# Minibinder design against an Omnitrophica RelE/ParE family toxin

The target was a type II toxin-antitoxin system RelE/ParE family toxin from an Omnitrophica bacterium.

Target sequence: MRNIVILPSFERSLKKLTPQEKKQTAESLETFNGMLAFGHFPTGLGFKKINHDKYELRVTIRLRVVMKIEGDACYLVLVGNHDEVRRYLRNYR

Starting binder sequence: NRARRRRRIFRALLKILFIISQALHRAIRRVIERMEREGPNERDIRLLAILIRLRRAVADIIYELMYDFLDEEDEDEEEEEEEEQ

Backbone model:
């Protein structure tokens, strides 16, 4: 059973969001967490694989959460827009 | 340092709250499945309402932590894992 784990990088990116974006992020994460409770990842819009161990959860049209899924943990890496996600992926595999 | 401890507490607390939320999701499903198998009864209806309220309360607390706890006042970070590299 996988659990959400907050990384420092996610904390830093979350701090930059507006109050509404923080609310939307929390709501999306709780929905995702509810699906983790049953051993399934969401299928369909808003959740997709980026590379071998990185996944993206869409919060809004412009906002997404990058996570690394490994073992029994879903590590939240950052929340941000396209440019921020692209910059992260360029610096990490 | 105090800033680093505060952030570690925040992350630990959020992790725990997400675990509790998962447990509530599973409890809600079990009550629903029992009602589907055996028919609804007054006790299960009440229990389901309570569990749904608890799950909502936990979700609200998660949001409040994300909103309030991240106020920034400290920048003295020596062991930041996510520095340059």
């Amino acid at each position: 059973m996988r659990n959400i784990v907050i990384l420092p990088s996610f904390e830093r990116s979350l701090k930059k969001l507006t109050p509404q974006e923080k609310k939307q992020t929390a709501e999306s994460l709780e929905t995702f967490n509810g699906m983790l409770a049953f051993g399934h990842f969401p299928t369909g819009l808003g959740f997709k694989k980026i590379n071998h161990d990185k996944y993206e959860l869409r919060v809004t049209i412009r906002l997404r959460v990058v996570m690394k899924i490994e073992g029994d943990a879903c590590y939240l890496v950052l929340v941000g827009n396209h440019d921020e996600v692209r910059r992260y992926l360029r610096n990490y595999r | 340092n105090r800033a680093r401890r505060r952030r570690r507490i925040f992350r630990a607390l959020l992790k725990i709250l997400f675990i509790i939320s998962q447990a509530l999701h599973r409890a809600i499903r079990r009550v629903i499945e029992r009602m589907e198998r055996e028919g609804p009864n007054e006790r299960d209806i009440r229990l389901l309402a309570i569990l749904i309220r608890l799950r909502r309360a936990v979700a609200d607390i998660i949001y409040e932590l994300m909103y309030d706890f991240l106020d920034e006042e400290d920048e003295d970070e020596e062991e930041e894992e996510e520095e340059e590299q």

Nothing here was measured; every structure and every outcome is a computed prediction.

1. The first candidate carried R7L/R55H. In the starting design, which served as the baseline, Arg7 on binder helix 1 lay against target Glu11, and Arg55 on helix 2 formed a salt bridge with target Glu30. Predicted affinity was lower. Leu7 kept its contact and His55 made a hydrogen bond in place of the salt bridge, so the cost may have come from removing positive charge beside the two glutamates.

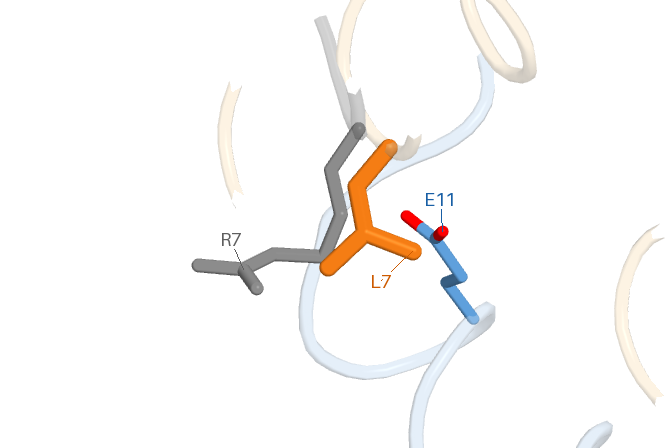
R7L beside target Glu11, with the old side chain in gray, the new one in orange and the target in blue. Here and below, any dashes link polar atoms that lie close in one sampled model; the text goes by what most predictions agree on, which may be fewer bonds.

2. In I19Q/R26S/D60E/E80D, binder Ile19 had touched target Asn3 and binder Arg26 had hydrogen-bonded to the backbone of target Ala37, while the two acidic residues had no steady partner. The swaps lowered predicted affinity. Gln19 added a hydrogen bond to target Asn3, but Ser26 hardly reached target Ala37. Losing arginine's long reach may have outweighed the new bond.

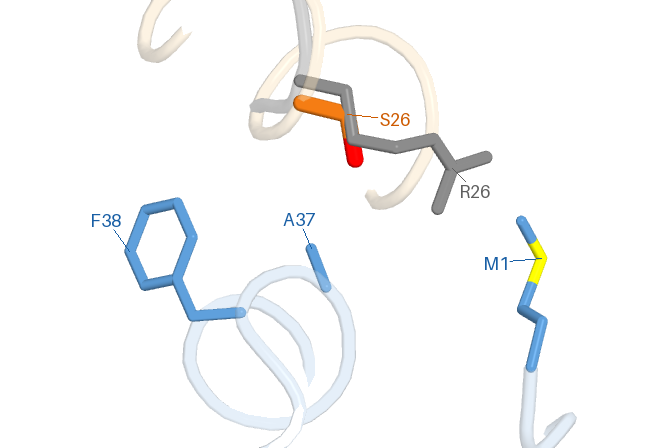
R26S with target Met1, Ala37 and Phe38.

3. R7E/R11K/K15R/I19A altered helix 1. Binder Arg11 had formed a salt bridge with target Glu11 and rested on target Ile6, Leu7 and Pro8; binder Arg7, Lys15 and Ile19 had touched target Glu11, Val5 and Asn3, respectively. Predicted affinity came out far lower. Arg15 kept its contact, but Lys11 made no salt bridge, Ala19 lost its partner, and Glu7 put a negative charge beside target Glu11. Trading attraction for repulsion there probably contributed.

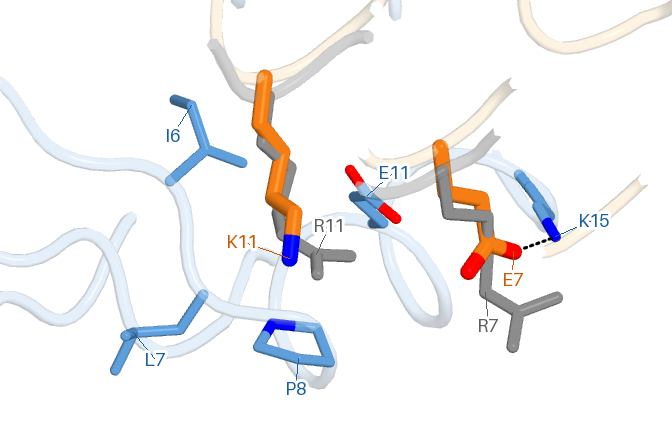
R11K and R7E near target Ile6, Leu7, Pro8 and Glu11.

4. Next came Q22R/E82D. Binder Gln22 had hydrogen-bonded to the target's Arg2 backbone and Asn33 while nestling against its Leu36 and Ala37, and Glu82 in the binder's tail had touched target Pro8. The result was much lower predicted affinity. Arg22 kept those bonds and added one to target Asn3, while Asp82 lost contact and binder His25 left target Phe38. These small changes do not readily explain so large a drop.

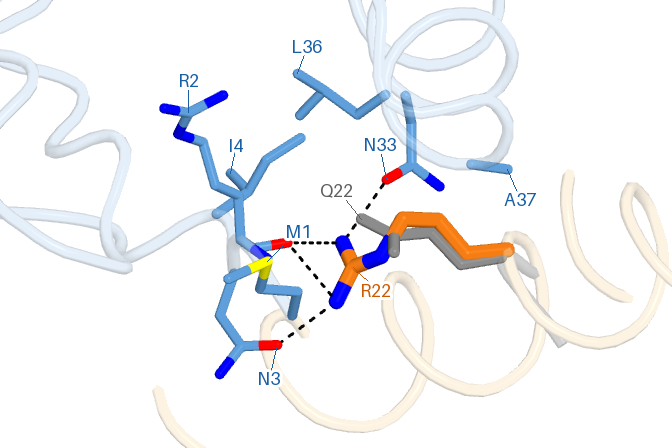
Q22R among target Arg2, Asn3, Asn33, Leu36 and Ala37.

5. L14Y/S21H/M66V/E82S involved both helices and the tail. Binder Leu14 had sat on target Ile6, Ser21 had hydrogen-bonded to target Glu30, Met66 had met target Leu14 and Ala26, and Glu82 had touched target Pro8. Predicted affinity was far lower, and the binder could not be placed reliably. Crowding by the two rings or valine's shorter reach could have been responsible.

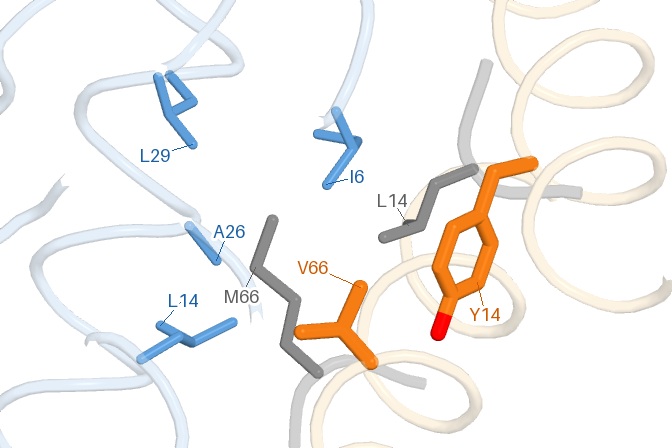
M66V and L14Y overlaid on the baseline pose, with target Ile6, Leu14, Ala26 and Leu29.

6. H25N/E82A replaced binder His25, which had hydrogen-bonded to target Glu30 and touched target Gly34 and Phe38, and binder Glu82, the neighbor of target Pro8. Predicted affinity was about the same, and the baseline stayed. Asn25 touched only target Phe38, Ala82 had no steady partner, and binder Arg55 lost its salt bridge to target Glu30. This suggests that the lost contacts were dispensable.

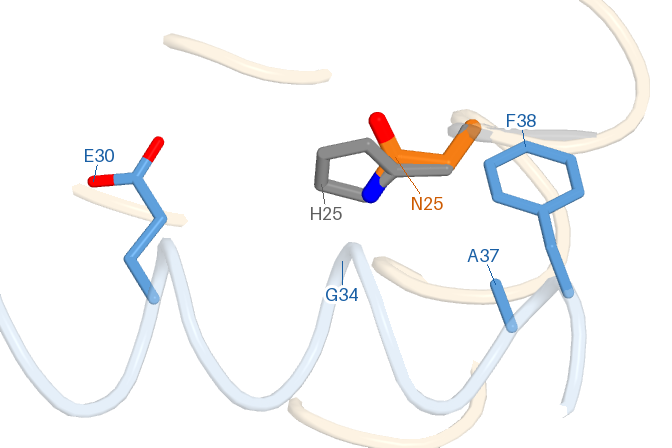
H25N with target Glu30, Gly34, Ala37 and Phe38.

7. R7H/R11W/S21R/H25Y changed the two binder arginines next to target Glu11, along with Ser21 and His25, both hydrogen-bonded to target Glu30. This candidate had far lower predicted affinity and no dependable binding geometry. Removing the Arg11 salt bridge while adding bulk along helix 1 may have spoiled the fit, though no single swap can be blamed.

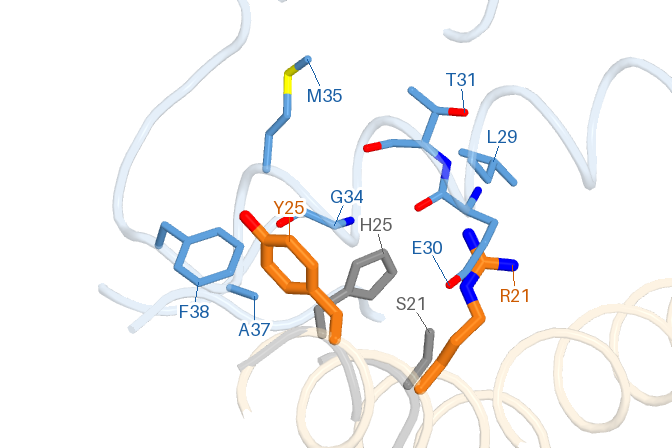
H25Y and S21R overlaid on the baseline pose near target Glu30, Gly34 and Phe38.

8. Before F10W/Y63E/F69L/L70V, binder Phe10 had only grazed target Glu11, and Tyr63 had rested on target Lys23 and Ala26. In the loop after helix 2, Phe69 had no steady partner, while Leu70 touched target Glu11, Leu14 and Lys15. Predicted affinity was higher, and all four swaps entered the baseline. Trp10 now lay against target Glu11 and Leu14, and Leu69 took over target Leu14 and Lys15 as Val70 largely withdrew. Glu63 kept the tyrosine's contacts but sat near the like charge of target Glu27. Better burial of the hydrophobic target Leu14 is a plausible reason for the gain, although no swap was tested alone.

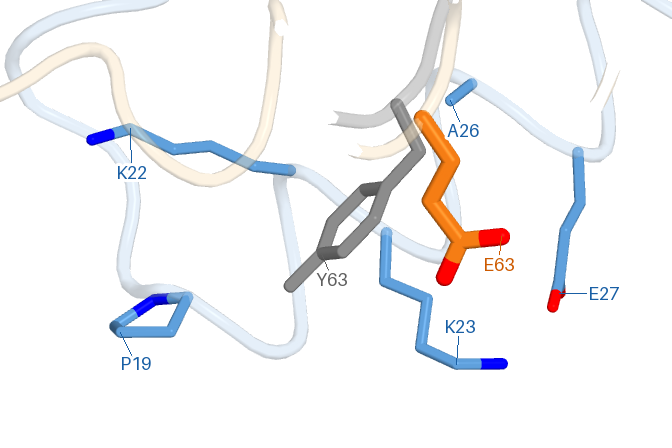
Y63E with target Lys23, Ala26 and Glu27.

9. L14S/E80Q changed binder Leu14, which had leaned on target Ile6, and Glu80, which had only brushed target Arg12. Against the new baseline, predicted affinity was lower. Ser14 scarcely reached the isoleucine, and Gln80 had no steady contact. The loss of hydrophobic packing at binder position 14 seems the likelier cause.

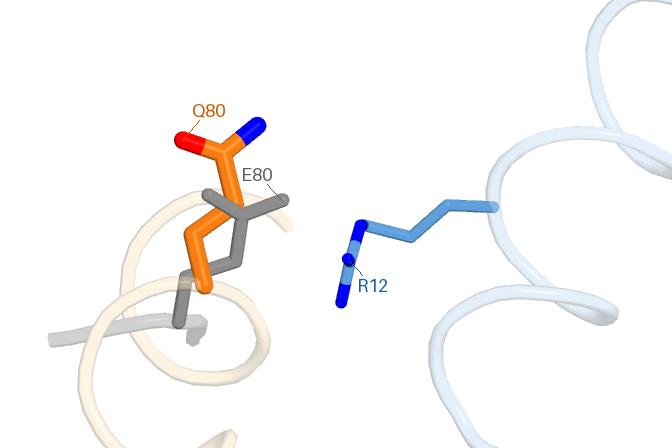
E80Q and target Arg12.

10. Q22M/E63L replaced binder Gln22, with its hydrogen bonds to target Arg2 and Asn33, and binder Glu63, which lay on target Lys23 and Ala26 near target Glu27. The pair gave lower predicted affinity. Met22 preserved the packing but made neither bond, and Leu63 touched only target Lys23. The missing hydrogen bonds probably cost more than was gained by relieving the charge repulsion.

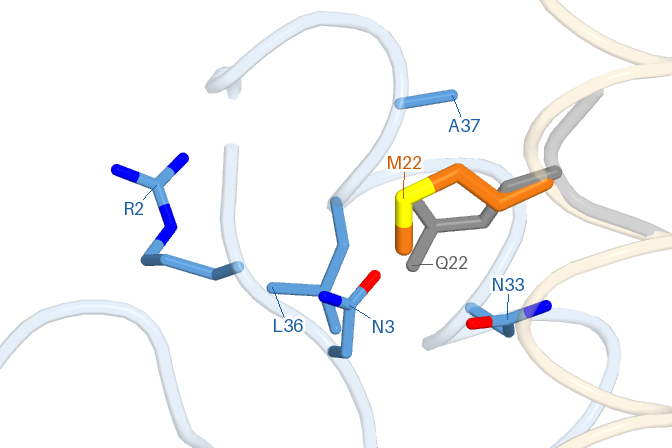
Q22M among target Arg2, Asn33, Leu36 and Ala37.

11. L14E/F18R fell in the middle of helix 1, where Leu14 had met target Ile6 and Phe18 had packed against target Ile4, Leu29 and Asn33. Predicted affinity dropped far below the baseline's, with no trustworthy model of the complex. Charged side chains are costly to bury, and this largely hydrophobic patch likely could not accommodate them.

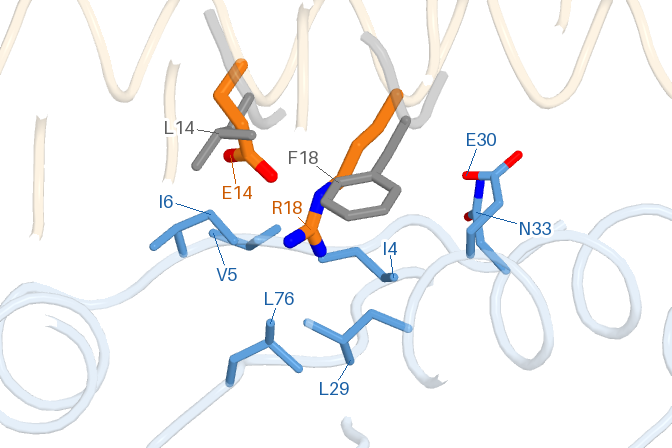
F18R and L14E overlaid on the baseline pose, with target Ile4, Ile6, Leu29 and Asn33.

12. S21L/A59K changed two binder residues facing target Glu30: Ser21 had hydrogen-bonded to it from helix 1, and Ala59 had touched it from helix 2. Higher predicted affinity made this candidate the baseline. Both new side chains packed against that glutamate, as did binder Phe18 and Glu63, and binder Met66 gained target Thr25. Closer packing apparently more than repaid the lost hydrogen bond. The charge of Lys59 may also have helped, though no salt bridge appeared.

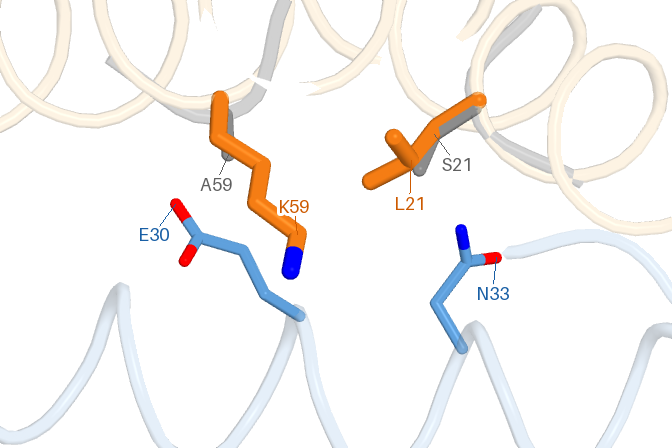
S21L and A59K with target Glu30 and Asn33.

13. In W10A/K15R/Y67F/E83Y, binder Trp10 had covered target Glu11 and Leu14, binder Lys15 and Tyr67 had touched target Val5 and Pro19, respectively, and Glu83 had formed a salt bridge with target Arg12. Predicted affinity was lower. Arg15 and Phe67 kept their partners, but Ala10 and Tyr83 had none, and binder Leu69 came away from target Leu14 and Lys15. Thinner packing there, the lost salt bridge, or both could account for the decline.

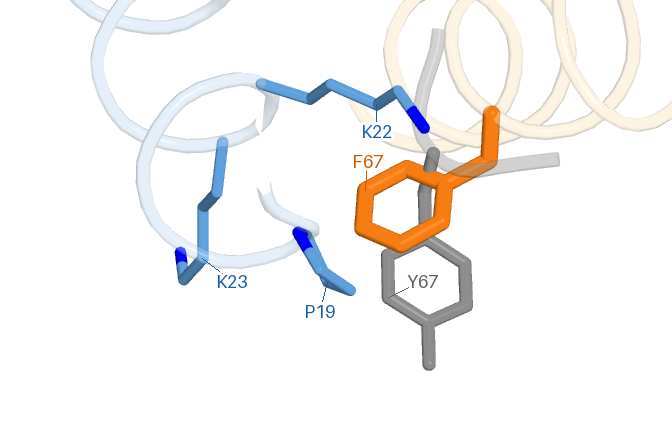
Y67F with target Pro19, Lys22 and Lys23.

14. E75A/E78D was confined to the binder's tail, where Glu75 had formed a salt bridge with target Lys15 and Glu78 had no steady contact. It left predicted affinity essentially unchanged and was not kept. Neither new residue engaged the target. A salt bridge from a presumably mobile, solvent-exposed tail may be worth little.

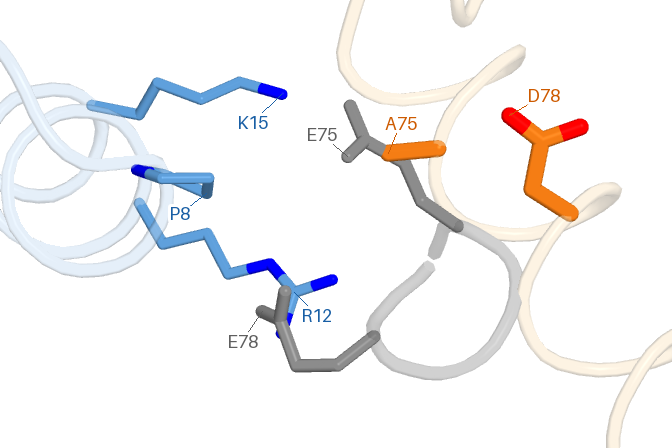
E75A and E78D with target Pro8, Arg12 and Lys15.

15. Q22N/M66R/E75R/E84D followed. Binder Gln22 had bonded to target Arg2 and Asn33, Met66 had lain against target Leu14, Thr25 and Ala26, Glu75 had paired with target Lys15, and Glu84 had no steady partner. Predicted affinity was much lower, and the binder's placement was uncertain. Asparagine may be too short to make the glutamine's bonds, and Arg66 would bring charge onto a mostly nonpolar surface.

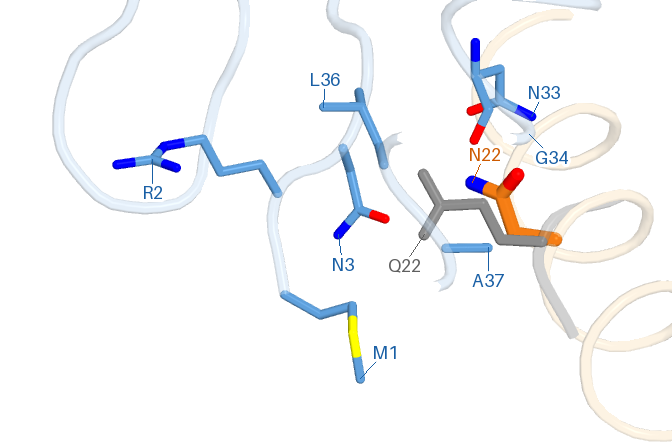
Q22N overlaid on the baseline pose among target Arg2, Asn33, Leu36 and Ala37.

16. F18S/I19N/D71W/Q85W replaced binder Phe18, by then in contact with target Ile4, Leu29, Glu30 and Asn33. Binder Ile19 had touched target Asn3, Asp71 had touched target Lys15, and Gln85 had no steady contact. Far lower predicted affinity resulted, without a reliable pose. Loss of the aromatic ring was a likely contributor.

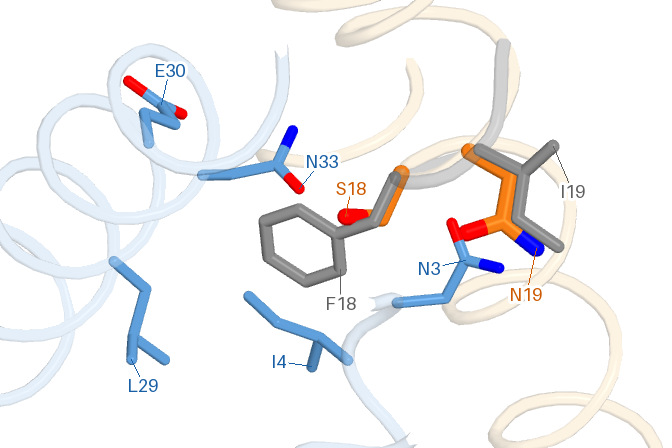
F18S and I19N overlaid on the baseline pose, with target Asn3, Ile4, Leu29 and Asn33.

17. R7L/F18S paired the same Phe18 swap with one at binder Arg7, which had touched target Glu11 and sat near the like charge of target Lys15. Predicted affinity was again far lower, and no convincing complex emerged. R7L had been part of a milder loss in candidate 1, which points to the gap left by Phe18 as the probable main cause.

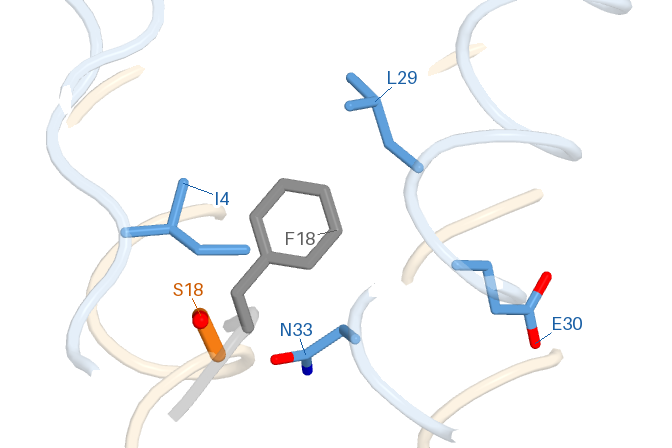
F18S with target Ile4, Leu29, Glu30 and Asn33.

18. R11N/F18W/L69F/E82Y enlarged the binder's ring over target Ile4 and Leu29 and replaced Arg11, the salt-bridge partner of target Glu11. Binder Leu69 had contacted target Glu11, Leu14, Lys15 and Lys22, and Glu82 had touched target Pro8. Predicted affinity was far lower. The binder shifted, with Trp18 reaching target Phe32 and Leu36, but Asn11 made no salt bridge, Tyr82 had no partner, and both Trp10 and Phe69 missed target Leu14. The larger ring may have displaced helix 1, gaining local contacts at the expense of others.

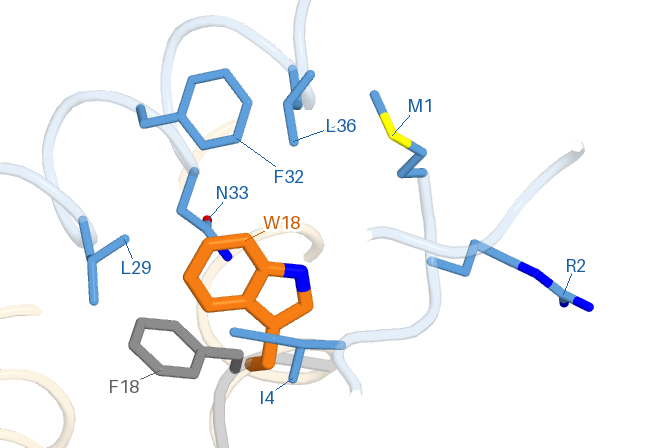
F18W among target Ile4, Leu29, Phe32, Asn33 and Leu36.

The best design was candidate 12, which carried F10W/S21L/A59K/Y63E/F69L/L70V and had far higher predicted affinity than the start.

Final binder sequence: NRARRRRRIWRALLKILFIILQALHRAIRRVIERMEREGPNERDIRLLAILIRLRRAVKDIIEELMYDLVDEEDEDEEEEEEEEQ

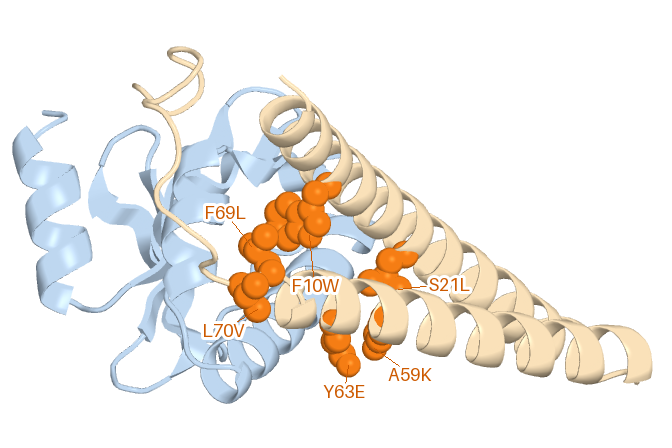
The final complex, with the target in pale blue, the binder in pale orange and side chains that differ from the start as orange spheres.

The predictions favored a helix 1 with a hydrophobic center: binder Leu14 on target Ile6, and binder Phe18 on target Ile4 and Leu29. Polar anchors flanked it, with Arg11 pairing with target Glu11 and Gln22 hydrogen-bonding to the target's Arg2 backbone and Asn33. Every candidate that altered one of these four had lower predicted affinity, though always alongside other swaps. The predictions also favored large nonpolar side chains around target Leu14 (binder Trp10, Met66 and Leu69) and longer ones against target Glu30 (binder Leu21 and Lys59), while binder His25, Glu75 and Glu82 seemed to matter little. They argued against acid at binder position 7, against small, charged or bulkier residues at 14 and 18, and against replacing Gln22, even with a side chain that made more contacts.